User: The target is diamine N-acetyltransferase from Lishizhenia.

Target sequence: MLKGDKIYLRRVETYDATTILFWENNPSNWRVSNTEIPFSLHEIEAFIDNAQAFRTTGQLRLMIIENQTNKSIGCLDFFEMNFKELRAGVGILINDHADRGKGFAQESLSIAEEYVKKVFNFRQLFCNIQADNTDSIALFEKLGYQKQGVKKDWYKIDGSYIDEYFYQKRFELNEE

Starting minibinder: SYTREERLQFALYKEIKPVHQAMLDLMRNNPGLTEAEKREQVDIFAEIMTHHAAGDRAGARRVAARLRRLIERLA

This is the structural model for those sequences.
């Protein structure tokens, strides 16, 4: 269903809270993250509870699990899900650098695209990418997302301003 | 490049990873754990991460050792 060759996706569960806490405190991710204060365990647990009602909240978190090890290696989030306009934002994190460059993120996004197309009949996905996040830009462009906008000076990080890029992928319309 | 302090924090983060994985494995593989035993492990892990975020590497290691001993006792 949400299974690929290398990974599968599953919904976030309450037992994932410490994994998310651990990932939020990964120092290698702090410089590219816009997180000023790490979330507490309690805040993460509340987030997970609220994610169960995604048709109301517009947010759905999926854990990325490596098939060979059954380890959680990252997450894929839908946000701003709109079931009337048939669109959502998408984001992805692979926590360990050692797990990057193995096609996990690419496969996860491909599965996520098929999922929203088939289950929700979504027209498109979009993502917001910080301009200096060259790895994320390369990933989404390789998957056919196109840059459609720029928000100038959208983030203030370490005393400097960073643009935000808006990327979009529109799915082919079915014929009948 | 990373500073000396950042490299020390990366090293500590890597030290914490195995104890976190051991806790997850225990909680998934031992259906006899009580809710109190599960909560105790989770709370100790959160304490490790509080020390880590504060740059208190000795504190983080001390609490990680405490969690490791608890995991061994509950295994």
């Amino acid at each position: 269903m949400l299974k690929g060759d290398k990974i599968y996706l599953r919904r976030v569960e309450t037992y994932d809270a410490t994994t998310i806490l651990f990932w939020e405190n990964n120092p290698s991710n702090w410089r590219v993250s816009n997180t000023e204060i790490p979330f507490s365990l309690h805040e993460i647990e509340a987030f997970i509870d609220n994610a169960q009602a995604f048709r109301t909240t517009g947010q759905l978190r999926l854990m990325i699990i490596e098939n060979q090890t059954n380890k959680s290696i990252g997450c894929l989030d839908f946000f701003e899900m709109n079931f009337k306009e048939l669109r959502a934002g998408v984001g992805i994190l692979i926590n360990d650098h050692a797990d990057r460059g193995k096609g996990f993120a690419q496969e996860s996004l491909s599965i996520a695209e098929e999922y929203v197309k088939k289950v929700f009949n979504f027209r498109q996905l979009f993502c917001n990418i910080q301009a200096d996040n060259t790895d994320s830009i390369a990933l989404f462009e390789k998957l056919g997302y196109q840059k459609q906008g720029v928000k100038k000076d959208w983030y203030k990080i370490d005393g400097s301003y960073i643009d935000e890029y808006f990327y979009q992928k529109r799915f082919e319309l079915n014929e009948e | 490049s990373y500073t000396r302090e950042e490299r020390l924090q990366f090293a500590l983060y890597k030290e914490i990873k195995p104890v976190h994985q051991a806790m997850l494995d225990l909680m998934r593989n031992n259906p006899g754990l009580t809710e109190a035993e599960k909560r105790e492990q989770v709370d100790i892990f959160a304490e490790i991460m509080t020390h880590h975020a504060a740059g208190d590497r000795a504190g983080a290691r001390r609490v990680a050792a405490r969690l490791r001993r608890l995991i061994e006792r509950l295994a």

Model: Every structure here, and every rise, fall or lack of change in binding, is computed rather than measured.

User: Is the interaction with the target likely to be reinforced by K17Q?

Model: Yes, likely reinforced. K17, in the binder's first helix, lies against target F22 and forms a salt bridge with target D96. Glutamine keeps the F22 contact, while binder K14 takes over the bridge. A neutral side chain may sit more comfortably beside the aromatic ring, with a nearby lysine supplying the charge. K17Q becomes the running best.

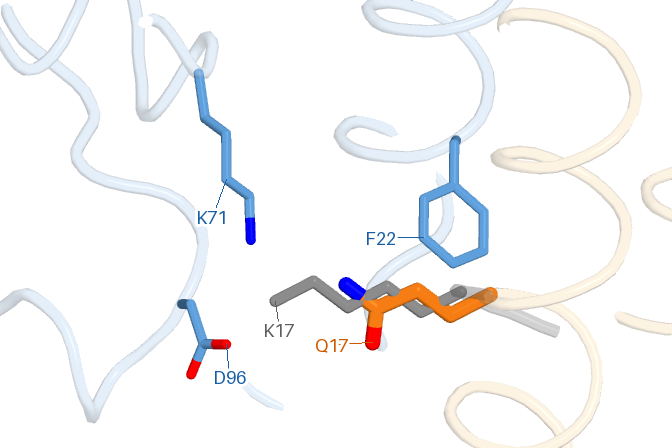
K17Q with target F22, K71 and D96, showing the old side chain in gray, the new one in orange and target residues in blue. The close-ups each come from a single predicted structure, whose polar contacts are dashed; only those that persist from model to model count as bonds in the text.

User: With Q17L, is the binder predicted to become less sticky toward the target?

Model: Yes, less sticky. Leucine touches target F22 just as glutamine does, but the bridge from binder K14 to target D96 disappears. Extra hydrophobicity seems to buy nothing here, and a polar side chain may better suit the charged surroundings. Q17 stays.

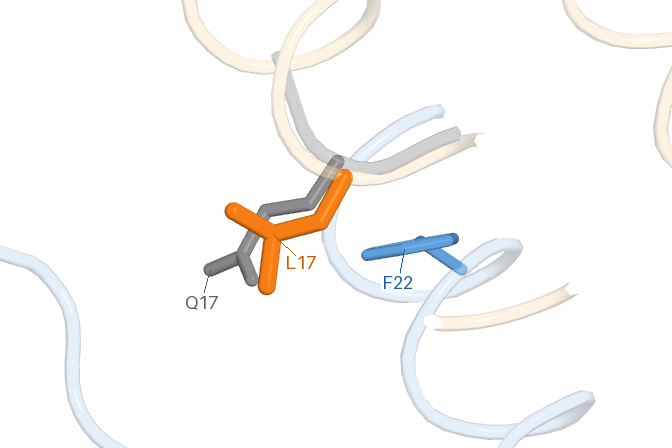
Q17L beside target F22.

User: Predicted gain, loss or no change from Y13I?

Model: A large loss. Y13, in the first helix, hydrogen-bonds to the backbone of target F22 and nestles against F22, N25, N26 and P27. Isoleucine, shorter and unable to make that bond, reaches only F22. The K14 bridge also goes, as does binder H52's contact with target P27, suggesting that the tyrosine steadies its neighbours.

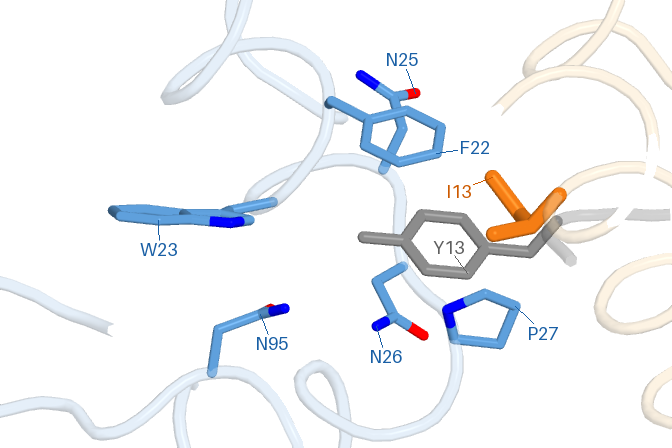
Y13I with target F22, W23, N25, N26, P27 and N95.

User: Is the V42E variant predicted to strengthen or weaken binding?

Model: Neither; predicted binding stays about the same. V42, in the binder's second helix, rests on target T18 and L41. Glutamate keeps T18, gives up L41 and brings its negative charge near target E45. That looks unfavorable, so the contacts don't explain the tolerance. The running best keeps V42.

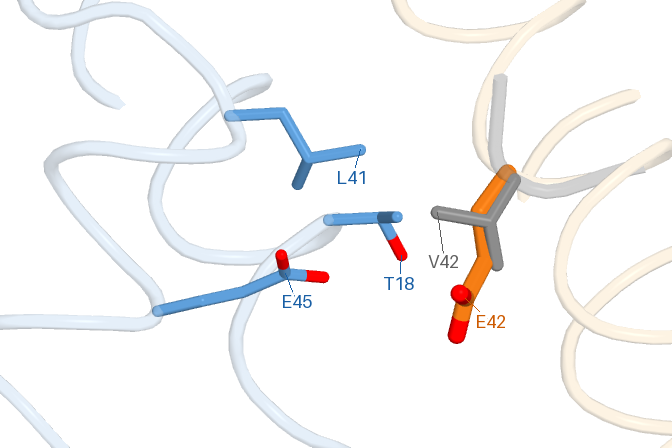
V42E with target T18, L41 and E45.

User: Is the interaction likely to be reinforced by I16R?

Model: No, likely badly undermined. I16, in the first helix, sits against target F22. With arginine, the binder has no reliably predicted placement, so its new contacts are unknown. A long, charged side chain is probably a poor substitute for a compact hydrophobic one against that ring.

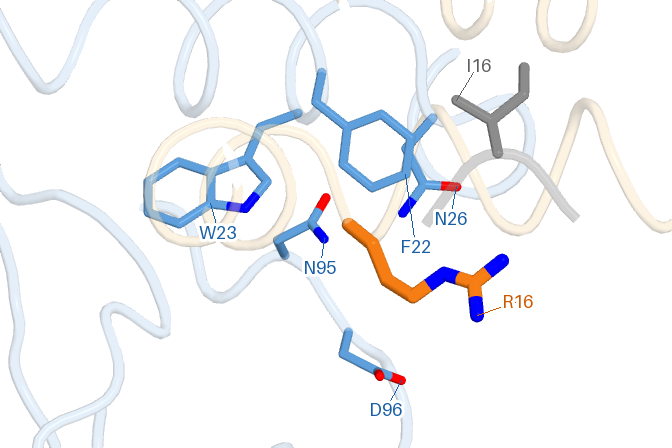
I16R laid onto the earlier design's pose, with target F22, W23, N26, N95 and D96.

User: Is A53N expected to make the binder less sticky?

Model: No, about equally sticky. A53, in the second helix, only grazes target N25 and W30. Asparagine leans on N25 and hydrogen-bonds to it, but binder H52 loses its own bond to the N25 backbone. One polar contact appears to be traded for another, and the mutation is not kept.

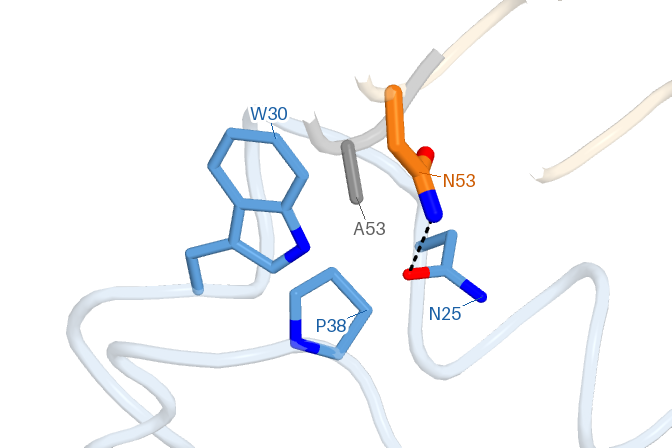
A53N with target N25, W30 and P38.

User: Gain, loss or no change in predicted binding from F45H?

Model: A large loss. Binder F45, in the second helix, covers target T18, L21 and F22. Histidine leaves the complex without a dependable predicted arrangement. Although also aromatic, it is smaller and much more polar, which probably suits this largely hydrophobic patch poorly.

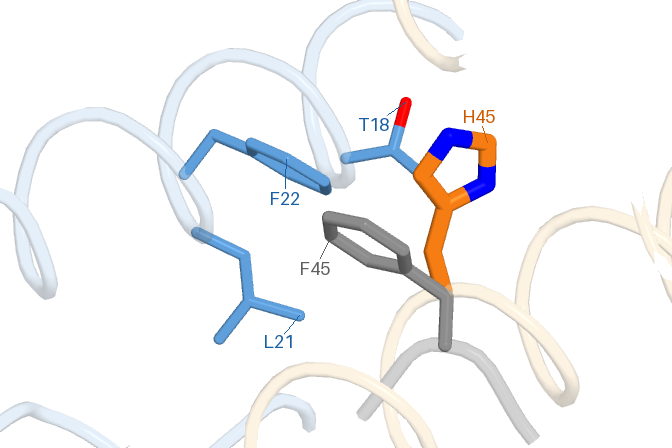
F45H with target T18, L21 and F22.

User: Is M49Y predicted to strengthen or weaken binding?

Model: Predicted to weaken it greatly. M49, a helical turn beyond F45, fits against target L21, F22 and N25. Tyrosine keeps L21 and N25 but loses F22. Binder Y13 shifts its hydrogen bond from the F22 backbone to target N26, binder H20 comes to touch F22, and both the K14 bridge and H52's backbone bond vanish. The rigid ring seems to rearrange an interface that flexible methionine fits neatly.

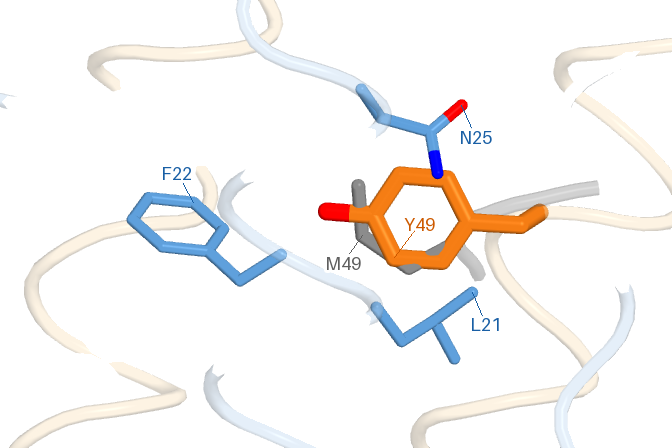
M49Y with target L21, F22 and N25.

User: Is S1G likely to reinforce the interaction?

Model: No, likely left as is. This is the binder's N-terminal residue, outside the helices, and neither serine nor glycine makes lasting contact with the target. Removing the side chain therefore seems to matter little. S1 stays.

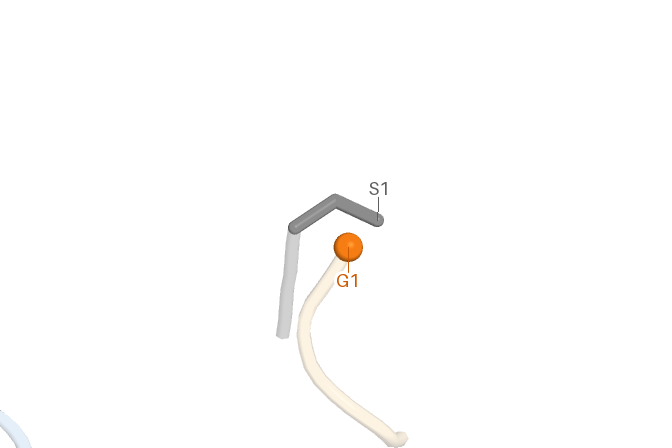
S1G, with no target residue close enough to be drawn.

User: With Y13Q, is the binder predicted to become less sticky?

Model: Yes, less sticky. Glutamine preserves the hydrogen bond to the target's F22 backbone and the contacts with F22 and N26, but not those with N25 and P27. Binder F10 also loses target S28, F45 loses target L21, and the K14 bridge opens. The drop is milder than with isoleucine, suggesting that the hydrogen bond helps but cannot replace the ring's broad surface.

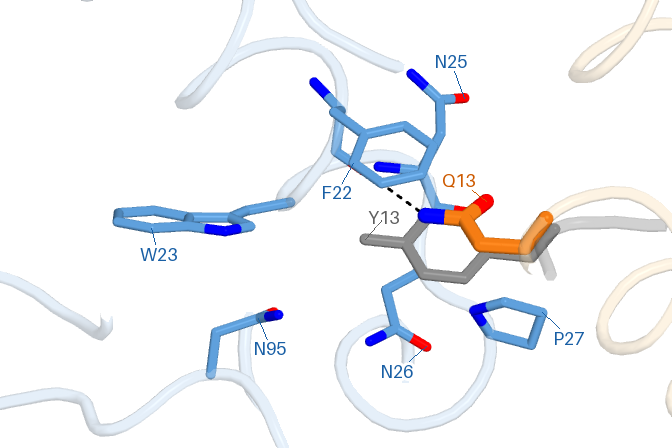
Y13Q with target F22, W23, N25, N26, P27 and N95.

User: Predicted gain, loss or no change from M49D?

Model: A large loss. Methionine's fit against target L21, F22 and N25 gives way to a complex that cannot be modelled with confidence. Aspartate is short and charged, and burying it beside leucine and phenylalanine would be costly. Together with M49Y, this suggests that the position needs both nonpolar character and an adaptable shape.

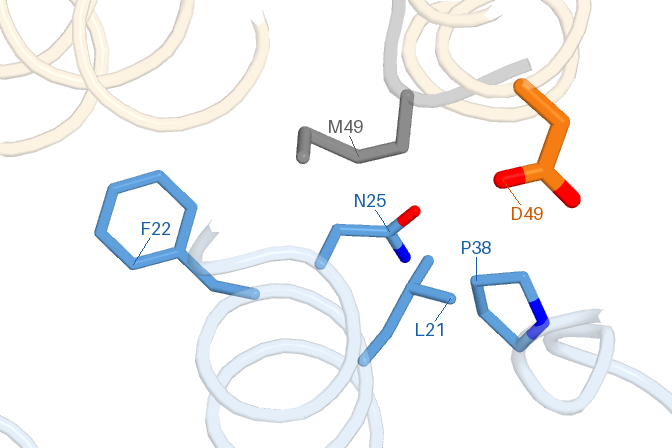
M49D laid onto the earlier design's pose, with target L21, F22, N25 and P38.

User: Is the Y13L variant predicted to strengthen or weaken binding?

Model: Predicted to weaken it sharply. Leucine touches target F22 and N26, as glutamine does, but makes no backbone hydrogen bond and misses N25 and P27. Binder H52 loses its bond to N25 and its contact with P27, and the K14 bridge goes too. Hydrophobic bulk alone apparently cannot stand in for tyrosine.

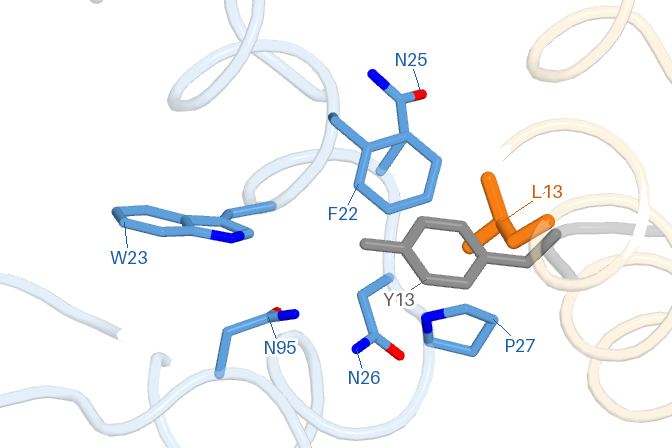
Y13L with target F22, W23, N25, N26, P27 and N95.

User: Is the interaction likely to be reinforced by T3V?

Model: No, likely much the same. Position 3 precedes the first helix, and neither threonine nor valine engages the target steadily. Elsewhere, binder Q9 gains a contact with target W30 and the K14 bridge to D96 is lost. That bridge is apparently dispensable here, so its loss may not by itself explain the drops in other variants. T3 stays.

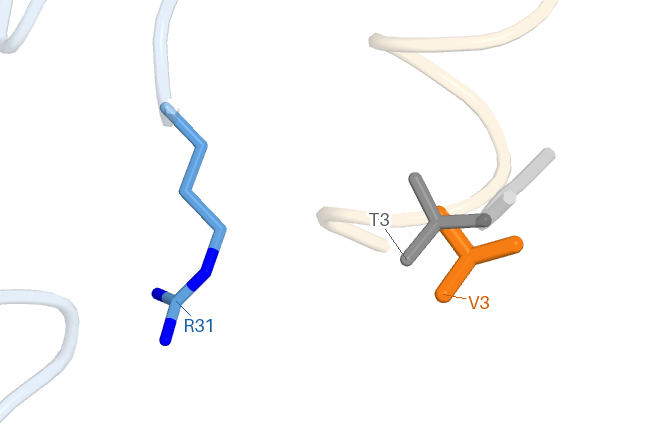
T3V with target R31.

User: Is the binder expected to become less sticky with R39V?

Model: Yes, less sticky. R39, in the second helix, forms a salt bridge with target E45. Valine has neither the charge nor the reach and makes no stable contact. Binder A53 picks up target P38, but this seemingly fails to make up for the missing charge pair. R39 stays.

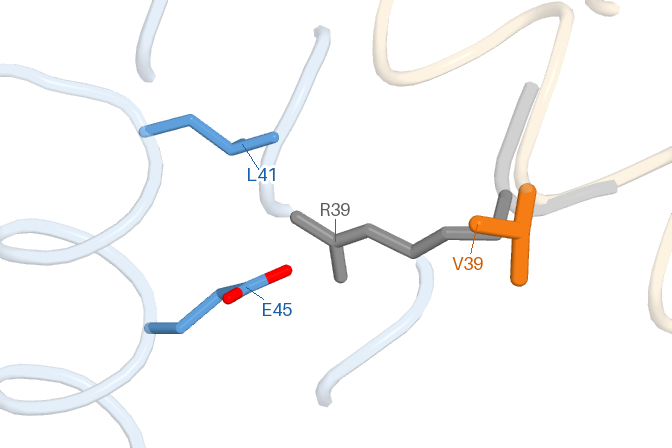
R39V with target L41 and E45.

User: Gain, loss or no change expected from Y13S?

Model: A large loss. Serine has a hydroxyl, like tyrosine, but is probably too short to deliver it to the target's F22 backbone, and only contact with F22 remains. Binder F45 loses target L21, while H52 loses P27 and its bond to N25. A new contact between binder E6 and target W30 appears to offer little compensation.

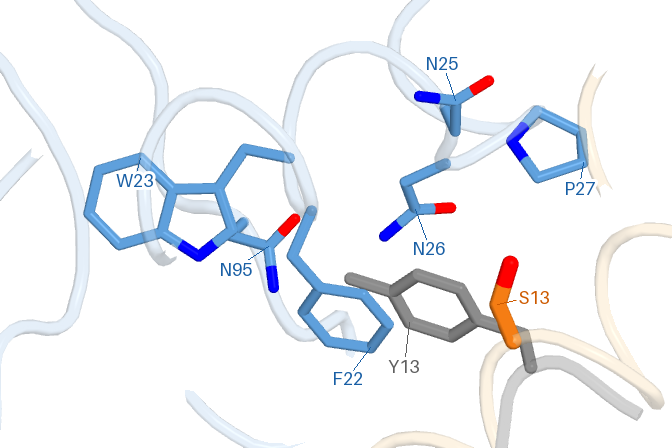
Y13S with target F22, W23, N25, N26, P27 and N95.

User: Is Q21E predicted to strengthen or weaken binding?

Model: Predicted to strengthen it. Q21, in the first helix, has no persistent partner on the target. Glutamate is almost the same size but negatively charged, and it forms a salt bridge with K71 in a target loop. The gain probably comes from adding this pair without disturbing the hydrophobic contacts. K17Q/Q21E becomes the running best.

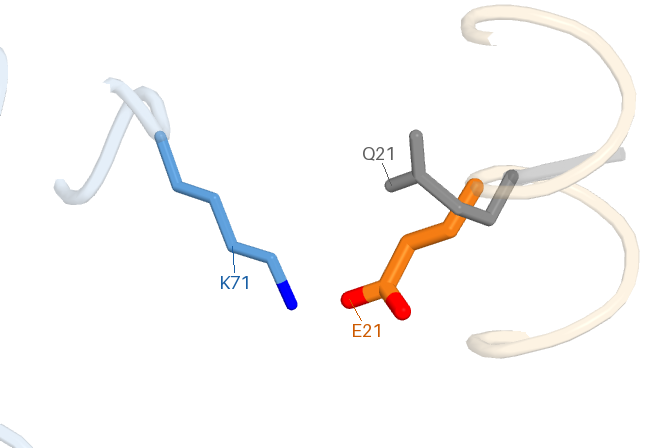
Q21E beside target K71.

User: Is the interaction likely to be reinforced by Y13A?

Model: No, likely severely undermined. In the running best, Y13 hydrogen-bonds to target N95 as well as the F22 backbone. Alanine loses both bonds and the contacts with N25, N26 and P27, touching only F22. Binder H20 gains a bond to the target's T19 backbone, but H52 loses its bond to N25. A methyl group presumably leaves most of the tyrosine's space empty, and Y13 stays.

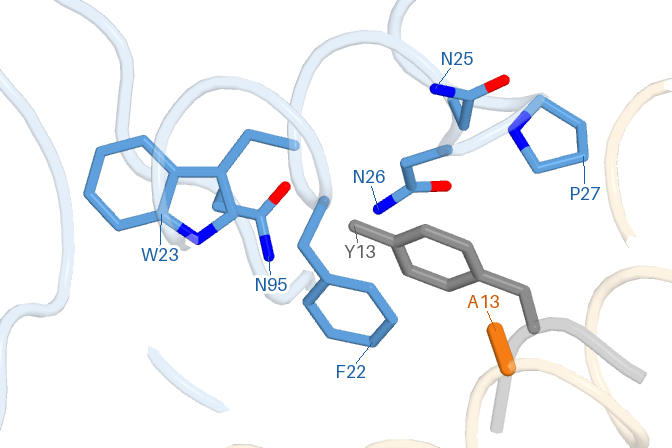
Y13A with target F22, W23, N25, N26, P27 and N95.

User: Which design is best overall, and what does this target want from a binder?

Model: The best is K17Q/Q21E, predicted to bind better than the starting design, with a confidently modelled interface.

Final sequence: SYTREERLQFALYKEIQPVHEAMLDLMRNNPGLTEAEKREQVDIFAEIMTHHAAGDRAGARRVAARLRRLIERLA

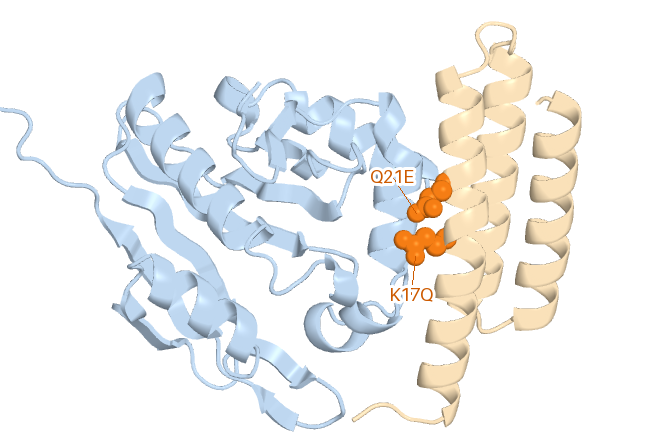
The final complex, with the target in pale blue, the binder in pale orange and side chains that differ from the start as orange spheres.

The predictions favor two helices closing around target F22 and its neighbours. Binder position 13 does best with tyrosine, which combines a broad ring with a hydrogen-bonding tip. Every replacement tried is predicted to bind worse, with glutamine costing least. Position 16 favors compact, hydrophobic isoleucine, position 45 a nonpolar aromatic ring, and position 49 flexible methionine. Binder H20 and H52 add hydrogen bonds to target T18 and N25, though neither is tested directly.

Around this core, the predictions favor complementary charges: binder R39 opposite target E45, and binder E21 opposite target K71. Neutral, polar glutamine beats both lysine and leucine at position 17, with binder K14 pairing with target D96. The mutations tried at positions 1, 3, 42 and 53 make little predicted difference.

What the predictions disfavor is shrinking Y13, removing the charge at 39, forcing a bulky ring into 49, or putting charged or polar side chains at 16, 45 and 49, where the binder meets the target's hydrophobic patch.